# Tuning a nanobody against a 4Fe-4S ferredoxin-type domain

The target is a 4Fe-4S ferredoxin-type domain-containing protein, and this sequence may cover just one domain of it: MIINYGYTDGSGEYYIVIDTDKCDGCGECVPACPQNVLELAEDDYGDIVVKVRDEVKSKVSYVCLGFNPGCSKNEANCRSVCKHDVISHTW

The starting nanobody (VHH) is: EVQLVESGGGLVQPGGSLTLSCAASGSLSSMFFVAWYRQAPGKKRELVAGINIYGITVYMDSVKGRFTISRDNAKNSVYLQMNSLRAEDTAVYYCAAARLPLRRGYVDYWGQGTLVTVSS

Computed backbone of the complex, before any changes:
């Protein structure tokens, strides 16, 4: 399932996009986020997958550094450590 | 071809502790997901705790902080440490194993169950 965490406002489109069908629950992306945006949880099937933390989902643009303006500059980040391309950003 | 045998169930007072064990006749290390389920009379079977092939654990909300799932690869066994037991934890507990993520299949192997009764 593709899940979009975020919103659009007057300044831009801010979604963290997670494809849980690709997620094998390895958890490598969680410590790779410097802002602690992500966590592991069970989905509706009972499988362990990554999600955006409940505390963050209404404020992703303020907490997440974004990929292009932020984390793409780091060799290790939530997208680079993922072997299955589970996580993407609209920014 | 994998057989799962639970043990450790019994009668315990509220606030007490039990350790459930699940011994497998085949390799658990190749299982994508191993879990404990429970079923109380008249209720649906529900996931209590699970552990994936990477060792990542999940728990139902009502047992978080009280129950701990663990795996011993050398003994080919899975354990459920249950602390601070409550009357609502009374159920038959089942060990379960799946070769694939649950979204792509189903539980492949079930144990016969072990009864846990929490009663004063």
């Amino acid at each position: 399932m593709i899940i979009n965490y975020g919103y659009t406002d007057g300044s831009g489109e801010y979604y963290i996009v997670i494809d849980t069908d690709k997620c094998d629950g390895c958890g490598e992306c969680v410590p790779a986020c410097p802002q602690n945006v992500l966590e592991l949880a069970e989905d509706d099937y009972g499988d362990i997958v990554v999600k955006v933390r409940d505390e963050v989902k209404s404020k992703v643009s303020y907490v997440c550094l974004g990929f292009n303006p932020g984390c793409s500059k780091n060799e290790a980040n939530c997208r680079s450590v993922c072997k299955h391309d589970v996580i993407s950003h609209t920014w | 071809e994998v057989q799962l045998v639970e043990s450790g169930g019994g009668l315990v007072q509220p606030g007490g502790s039990l350790t459930l064990s699940c011994a497998a006749s085949g390799s658990l290390s190749s299982m994508f997901f191993v879990a404990w389920y429970r079923q109380a009379p008249g209720k649906k079977r529900e996931l209590v705790a699970g552990i994936n092939i990477y060792g990542i654990t999940v728990y139902m909300d009502s047992v978080k902080g009280r129950f701990t799932i663990s795996r011993d690869n050398a003994k080919n066994s899975v354990y459920l440490q249950m602390n601070s037991l409550r009357a609502e934890d009374t159920a038959v507990y089942y060990c379960a194993a799946a070769r694939l993520p649950l979204r792509r299949g189903y539980v492949d192997y079930w144990g016969q169950g072990t009864l846990v009764t929490v009663s004063s």

The site on the target has two parts. Thr20 to Gly27 runs from a helix into a loop and includes the acidic Asp21 and Asp24. The other part, made of strands and a loop, combines the acidic Glu42 and Asp47 with Leu40, Tyr45, Gly46, Ile48 and Val49.

All structures and outcomes here are computed rather than measured, so real binding may differ. Numbering is sequential along each chain and follows no antibody scheme. Every swap is in the binder and is made on the best design so far.

## Round 1: V58S

After V58S, the binder is predicted to gain affinity over the starting design. Val58 in CDR2 rests against the target's Ile48, while serine touches both Ile48 and Glu42. A small polar side chain plausibly suits this boundary between a hydrophobic residue and an acid. The binder's Phe33 loses its packing against Ile48, but the swap is kept.

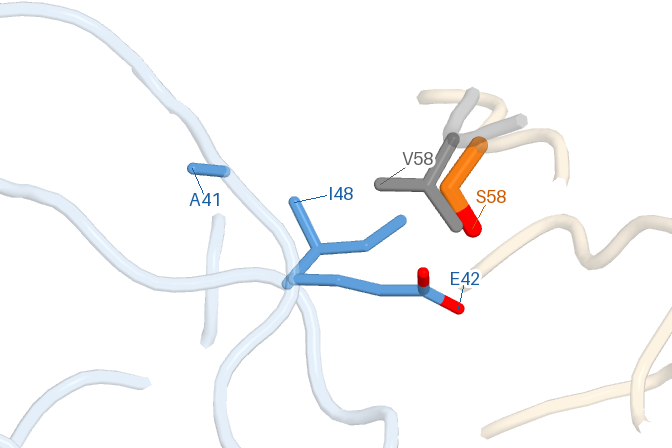
V58S beside target Glu42 and Ile48, with the old side chain in gray, the new one in orange and target residues in blue. Only one of the repeated predictions is pictured each time, with dashes for its possible hydrogen bonds; the text goes by what most predictions agree on, which may be fewer bonds.

## Round 2: F32K+Y54S

The predicted outcome for F32K+Y54S, compared with the best design so far, is a large loss. Phe32 in CDR1 lies against the target's Asp24. Tyr54 in CDR2 hydrogen-bonds to that aspartate and covers the loop from Asp24 to Cys26. The variant cannot be placed reliably, perhaps because both rings are gone from this loop, and it is dropped.

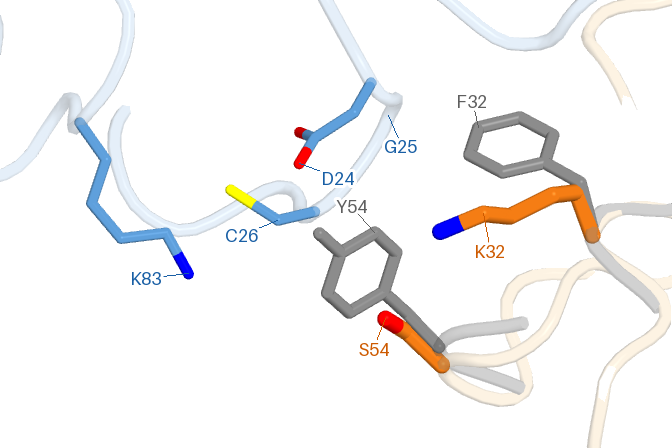
Y54S and F32K laid onto the earlier pose, near target Asp24, Gly25, Cys26 and Lys83.

## Round 3: F33Y+N52Q+Y54R

With F33Y+N52Q+Y54R, modelled affinity is severely compromised. Phe33 only grazes the target, but the binder's Asn52 hydrogen-bonds to the backbone of target Gly25 and touches Ile48, while Tyr54 covers the same glycine's loop. No dependable complex emerges. Disturbing two neighbouring CDR2 contacts is a likely cause, though the three swaps cannot be separated.

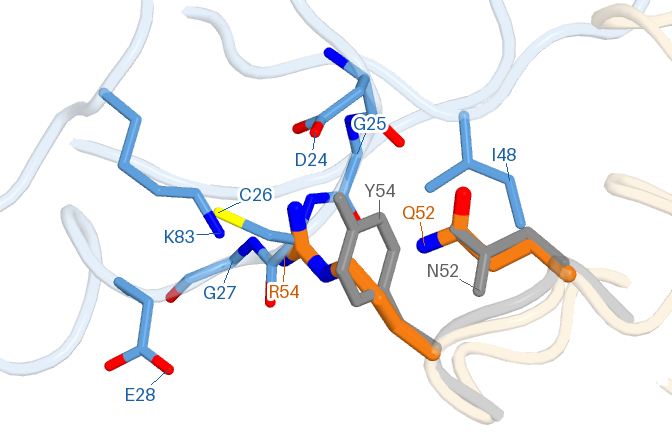
Y54R and N52Q laid onto the earlier pose, with target Asp24 to Glu28 and Ile48.

## Round 4: Y106S+V107P

According to the prediction, the Y106S+V107P variant binds better than the best design so far. Neither CDR3 position makes steady contact with the target before or after, so direct contacts do not explain the gain. Elsewhere, the binder's Phe33 settles back against target Ile48. Proline restricts the backbone and might help shape CDR3, but that is a guess. Both swaps carry forward.

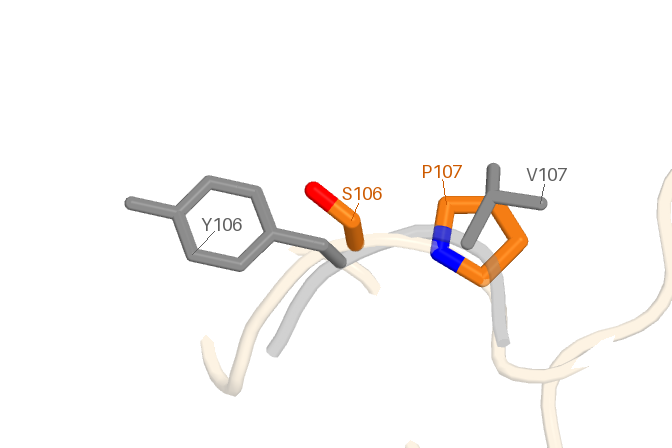
Y106S and V107P, with no target residue close enough to be drawn.

## Round 5: N52W+Y59F+R104A

After N52W+Y59F+R104A, the binder is expected to show a large loss in affinity. Its Tyr59 and Arg104 only brush target Glu42 and Asp21, respectively, whereas Asn52 bonds to the target backbone at Gly25. The variant has no trustworthy binding mode. Tryptophan may be too bulky for the asparagine's place, although this round does not isolate it.

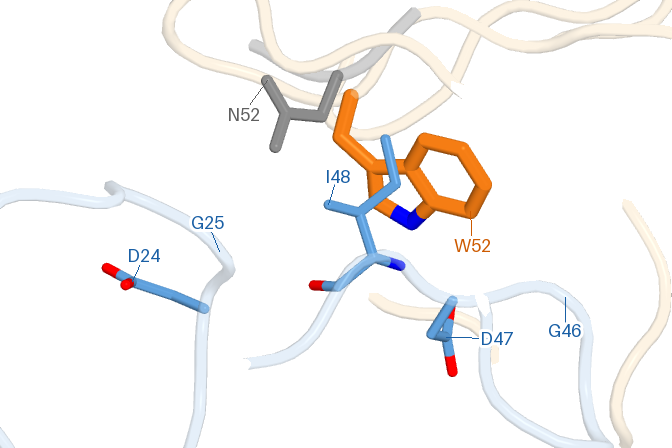
N52W laid onto the earlier pose, among target Asp24, Gly25 and Gly46 to Ile48.

## Round 6: N52R

The computed outcome for N52R, set against the best design so far, is a large loss. Replacing only the asparagine that contacts target Gly25 and Ile48 is enough to leave the binder's placement uncertain. A short amide seems to fit between the two parts of the site, consistent with the losses in variants carrying the larger glutamine and tryptophan.

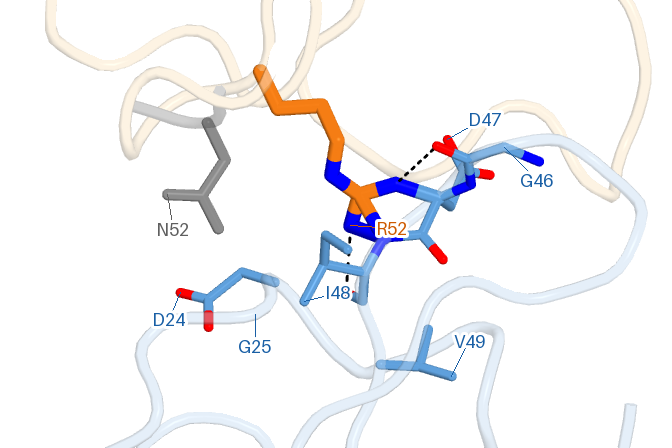
N52R with target Asp24, Gly25 and Gly46 to Val49.

## Round 7: I56H+A98G+L100Q

With I56H+A98G+L100Q, predicted affinity is improved. Ile56 in CDR2 sits against the target's Leu40 and Ile48. Histidine keeps both contacts and also reaches target Cys26, hydrogen-bonding to its backbone. A ring with polar nitrogens can serve both purposes.

Positions 98 and 100 in CDR3 have no lasting target contact in either form. Elsewhere, the binder's Ser58 gains a hydrogen bond to target Glu42, and its Phe33 again loses the packing with Ile48. His56 offers the most visible explanation, but the gain belongs to the set, and all three swaps are kept.

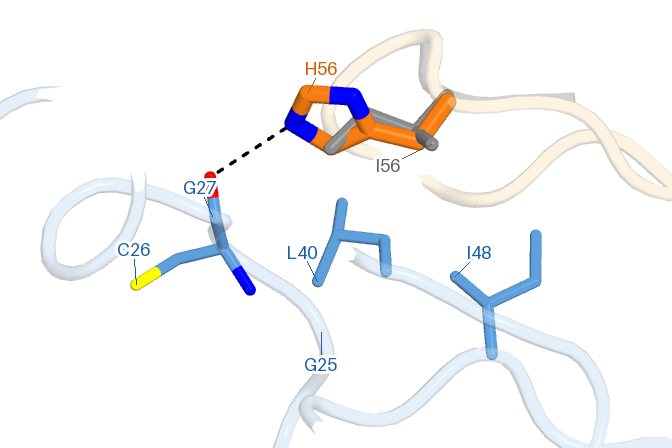
I56H beside target Cys26, Leu40 and Ile48.

## Round 8: H56G

According to the prediction, the H56G variant binds far worse than the best design so far. Glycine removes the side chain that spans target Cys26, Leu40 and Ile48, and no convincing pose remains. This suggests that the bridge matters, though extra flexibility in CDR2 could also contribute.

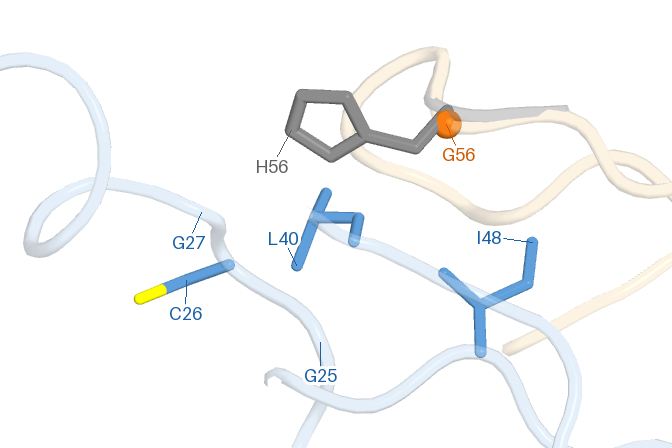
H56G laid onto the earlier pose, near target Cys26, Leu40 and Ile48.

## Round 9: Y54H+S58Y+R103G

After Y54H+S58Y+R103G, the binder is predicted to suffer a large drop in affinity. Arg103 in CDR3 forms a salt bridge with target Asp47, hydrogen-bonds to the backbone of Asp21 and Cys23, and lies against Asp21 and Tyr45. Glycine has no side chain to do any of this. The other swaps alter the binder's partners for target Asp24 and Glu42, so any of the three could explain why the complex becomes uncertain.

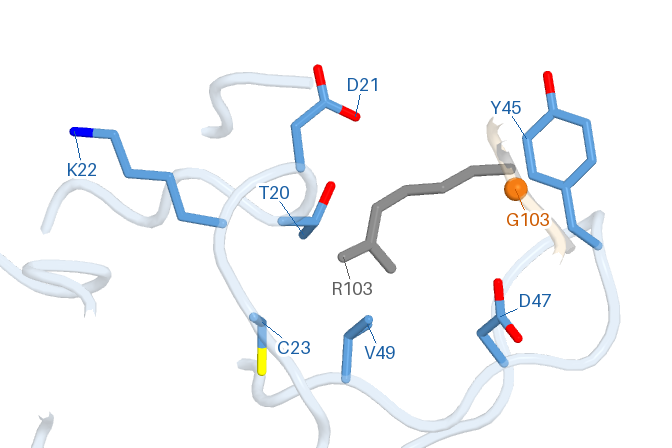
R103G with target Asp21, Cys23, Tyr45 and Asp47.

## Round 10: F32Y+L102R

The modelled outcome for F32Y+L102R, relative to the best design so far, is a large loss. Tyr32 keeps the contact with target Asp24 and adds a hydrogen bond to its backbone. Like the leucine it replaces, Arg102 in CDR3 lies on target Tyr45 and Gly46, and it adds hydrogen bonds to their backbone plus a salt bridge to Asp47.

These contacts do not explain the result. One possibility is that stripping water from the new polar groups costs more than their bonds return.

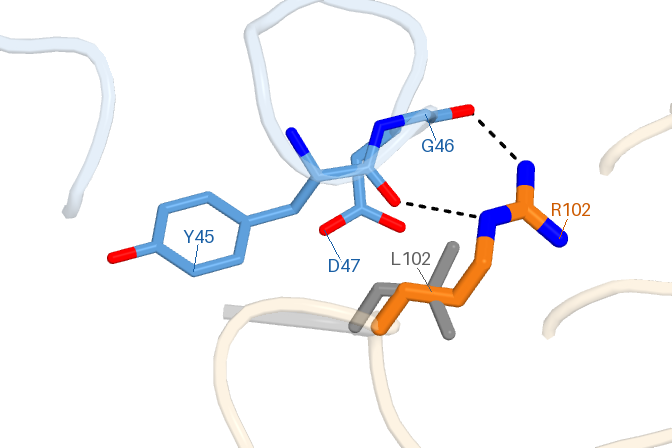
L102R against target Tyr45, Gly46 and Asp47.

## Round 11: S58V

With S58V, expected affinity is compromised. Restoring valine preserves the packing against target Glu42 and Ile48 but removes the hydrogen bond to Glu42. This agrees with round 1, although serine is favored there without that bond, so its small size or general polarity probably helps too.

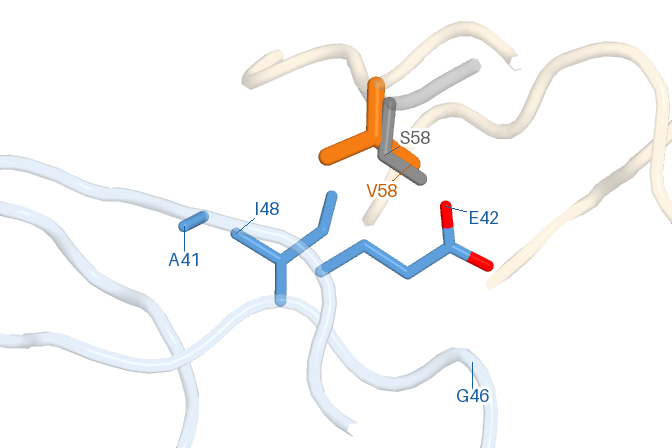
S58V beside target Glu42, Gly46 and Ile48.

## Round 12: Y54W+T57I+R103Y

The prediction has the Y54W+T57I+R103Y variant binding far worse than the best design so far. The binder's Thr57 hardly reaches target Ile48, but Tyr54 and Arg103 engage the target acids Asp24 and Asp47. No reliable arrangement is found. Tryptophan lacks tyrosine's hydroxyl and tyrosine lacks arginine's charge, so aromatic bulk may be a poor substitute at either position.

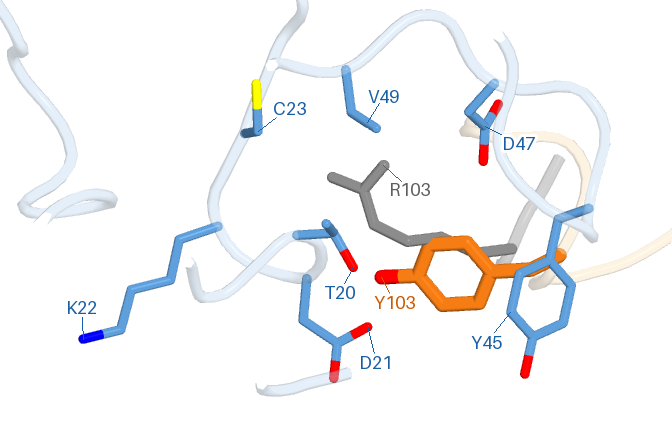
R103Y laid onto the earlier pose, with target Asp21, Cys23, Tyr45 and Asp47.

## Round 13: M31F+F32Y+S58T

After M31F+F32Y+S58T, the binder is expected to lose affinity relative to the best design so far. Position 31 in CDR1 makes no stable target contact either way. Tyr32 again adds a bond to the backbone of target Asp24, and Thr58 retains serine's contacts with target Glu42 and Ile48, including the hydrogen bond. Nothing there accounts for the loss. Both variants containing F32Y fall behind, but neither tests it alone.

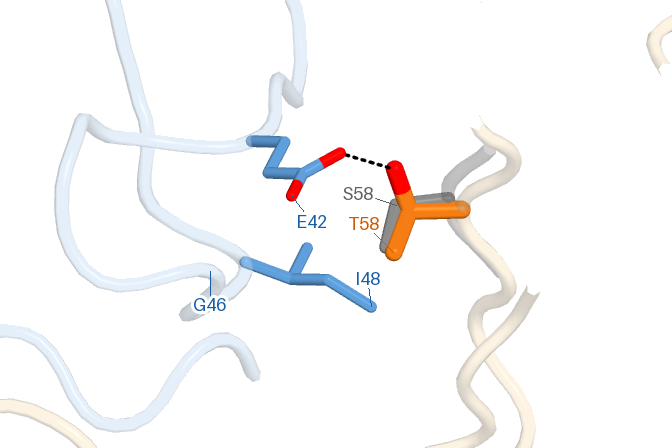
S58T with target Glu42, Gly46 and Ile48.

## Round 14: Y54R

For Y54R, the predicted outcome is a large loss against the best design so far. Arginine might look like a natural partner for target Asp24, yet this single swap leaves the binder without a well-defined pose. Tyrosine probably fits because it lays a flat ring along Asp24 to Cys26 while holding its hydroxyl in bonding position.

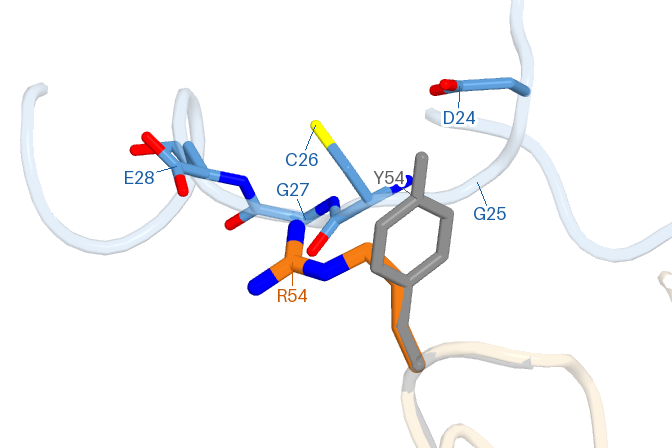
Y54R laid onto the earlier pose, along target Asp24 to Glu28.

## Round 15: R103N

With R103N, computed affinity is badly compromised. Asparagine can form hydrogen bonds, but it is neutral and much shorter than arginine. It presumably cannot link the target backbone at Asp21 and Cys23 to the Asp47 carboxylate, and the variant cannot be positioned with confidence.

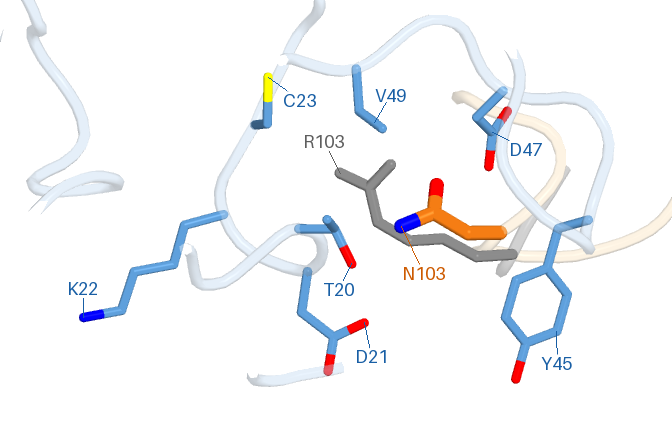
R103N laid onto the earlier pose, near target Asp21, Cys23, Tyr45 and Asp47.

## Round 16: R103H

According to the prediction, the R103H variant binds far worse than the best design so far. Histidine still touches target Asp21 and Tyr45 and hydrogen-bonds to the Asp21 backbone and to Asp47. Missing are the salt bridge and the bond to target Cys23, along with the bond from binder Ser58 to target Glu42. Since so much else survives, arginine's charge and reach appear to be what counts.

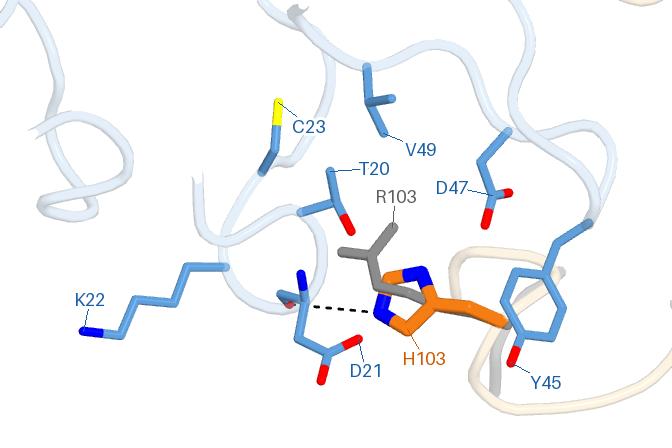
R103H among target Asp21, Cys23, Tyr45 and Asp47.

## Round 17: Y54E

After Y54E, the binder is predicted to show a steep loss in affinity. Glutamate removes the ring that covers the target loop and would put a negative charge beside its Asp24. No credible pose results. Repulsion may contribute, but the oppositely charged arginine also fares poorly, which points to the missing tyrosine as the shared cause.

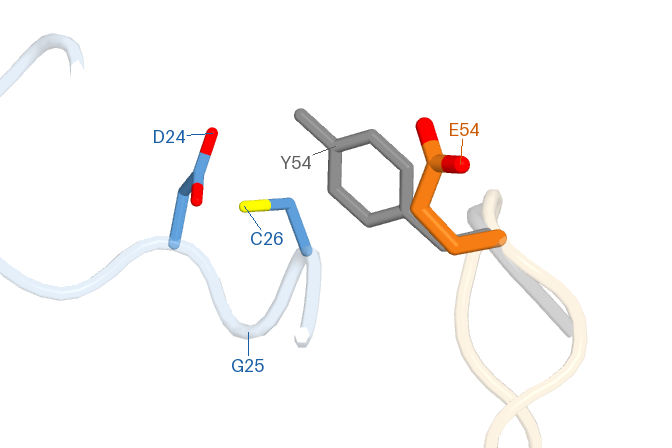
Y54E laid onto the earlier pose, beside target Asp24, Gly25 and Cys26.

## Round 18: Y54T+L102F

The computed outcome for Y54T+L102F, compared with the best design so far, is a large loss. Threonine is probably too short to cover target Asp24 to Cys26 as tyrosine does, and phenylalanine adds bulk where leucine meets target Tyr45 and Gly46. The complex is too uncertain to read new contacts from, and the share of each swap is unknown.

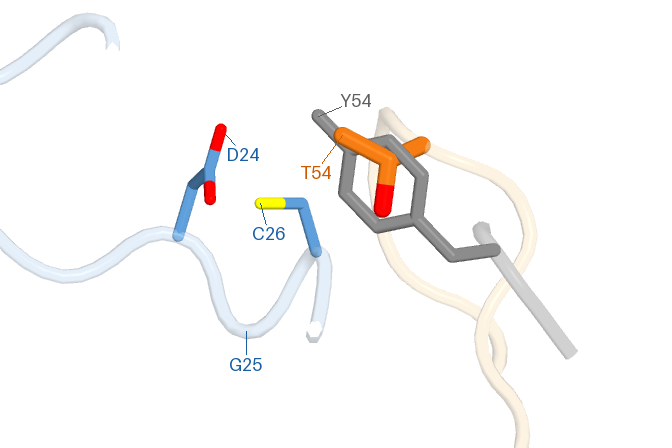
Y54T with target Asp24, Gly25 and Cys26.

## The best design and what the target wants

The overall best is the design from round 7, carrying I56H+V58S+A98G+L100Q+Y106S+V107P. It is predicted to bind far better than the start, with a confidently modelled interface.

Its sequence is: EVQLVESGGGLVQPGGSLTLSCAASGSLSSMFFVAWYRQAPGKKRELVAGINIYGHTSYMDSVKGRFTISRDNAKNSVYLQMNSLRAEDTAVYYCAAGRQPLRRGSPDYWGQGTLVTVSS

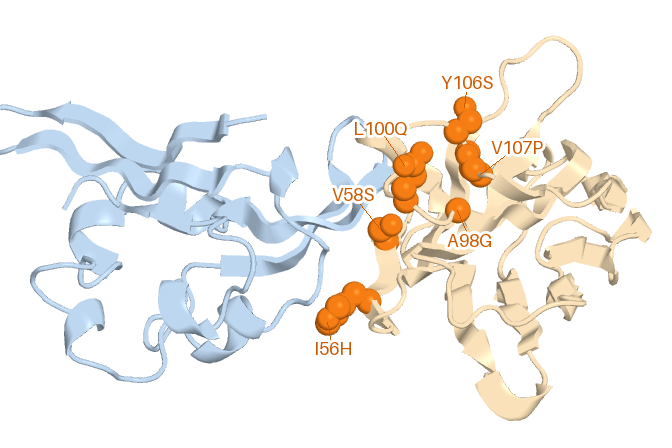
The whole final complex, with the target in pale blue, the binder in pale orange and side chains that differ from the start as orange spheres.

The predictions favor a binder that grips both parts of the site through CDR2 and CDR3. In CDR2, that means a compact asparagine at 52 for the target's Gly25 backbone and a tyrosine at 54 over Asp24 to Cys26. Position 56 needs a side chain that packs against target Leu40 and Ile48, with histidine also reaching Cys26. At 58, a small polar serine is preferred to valine beside target Glu42.

In CDR3, the predictions favor arginine at 103, long and charged enough to join target Asp47 to the Asp21 and Cys23 backbone. The binder's Leu102, Phe32 in CDR1 and framework Leu47 supply further packing, though none is tested alone. The swaps at 98, 100, 106 and 107 are worth keeping in their sets, despite making no steady contact.

The changes to avoid are enlarging Asn52, replacing Tyr54 or Arg103, and stripping position 56 to glycine. Adding positive charge simply because the site is acidic is also disfavored: every variant with a new arginine at 52, 54 or 102 is predicted to bind far worse.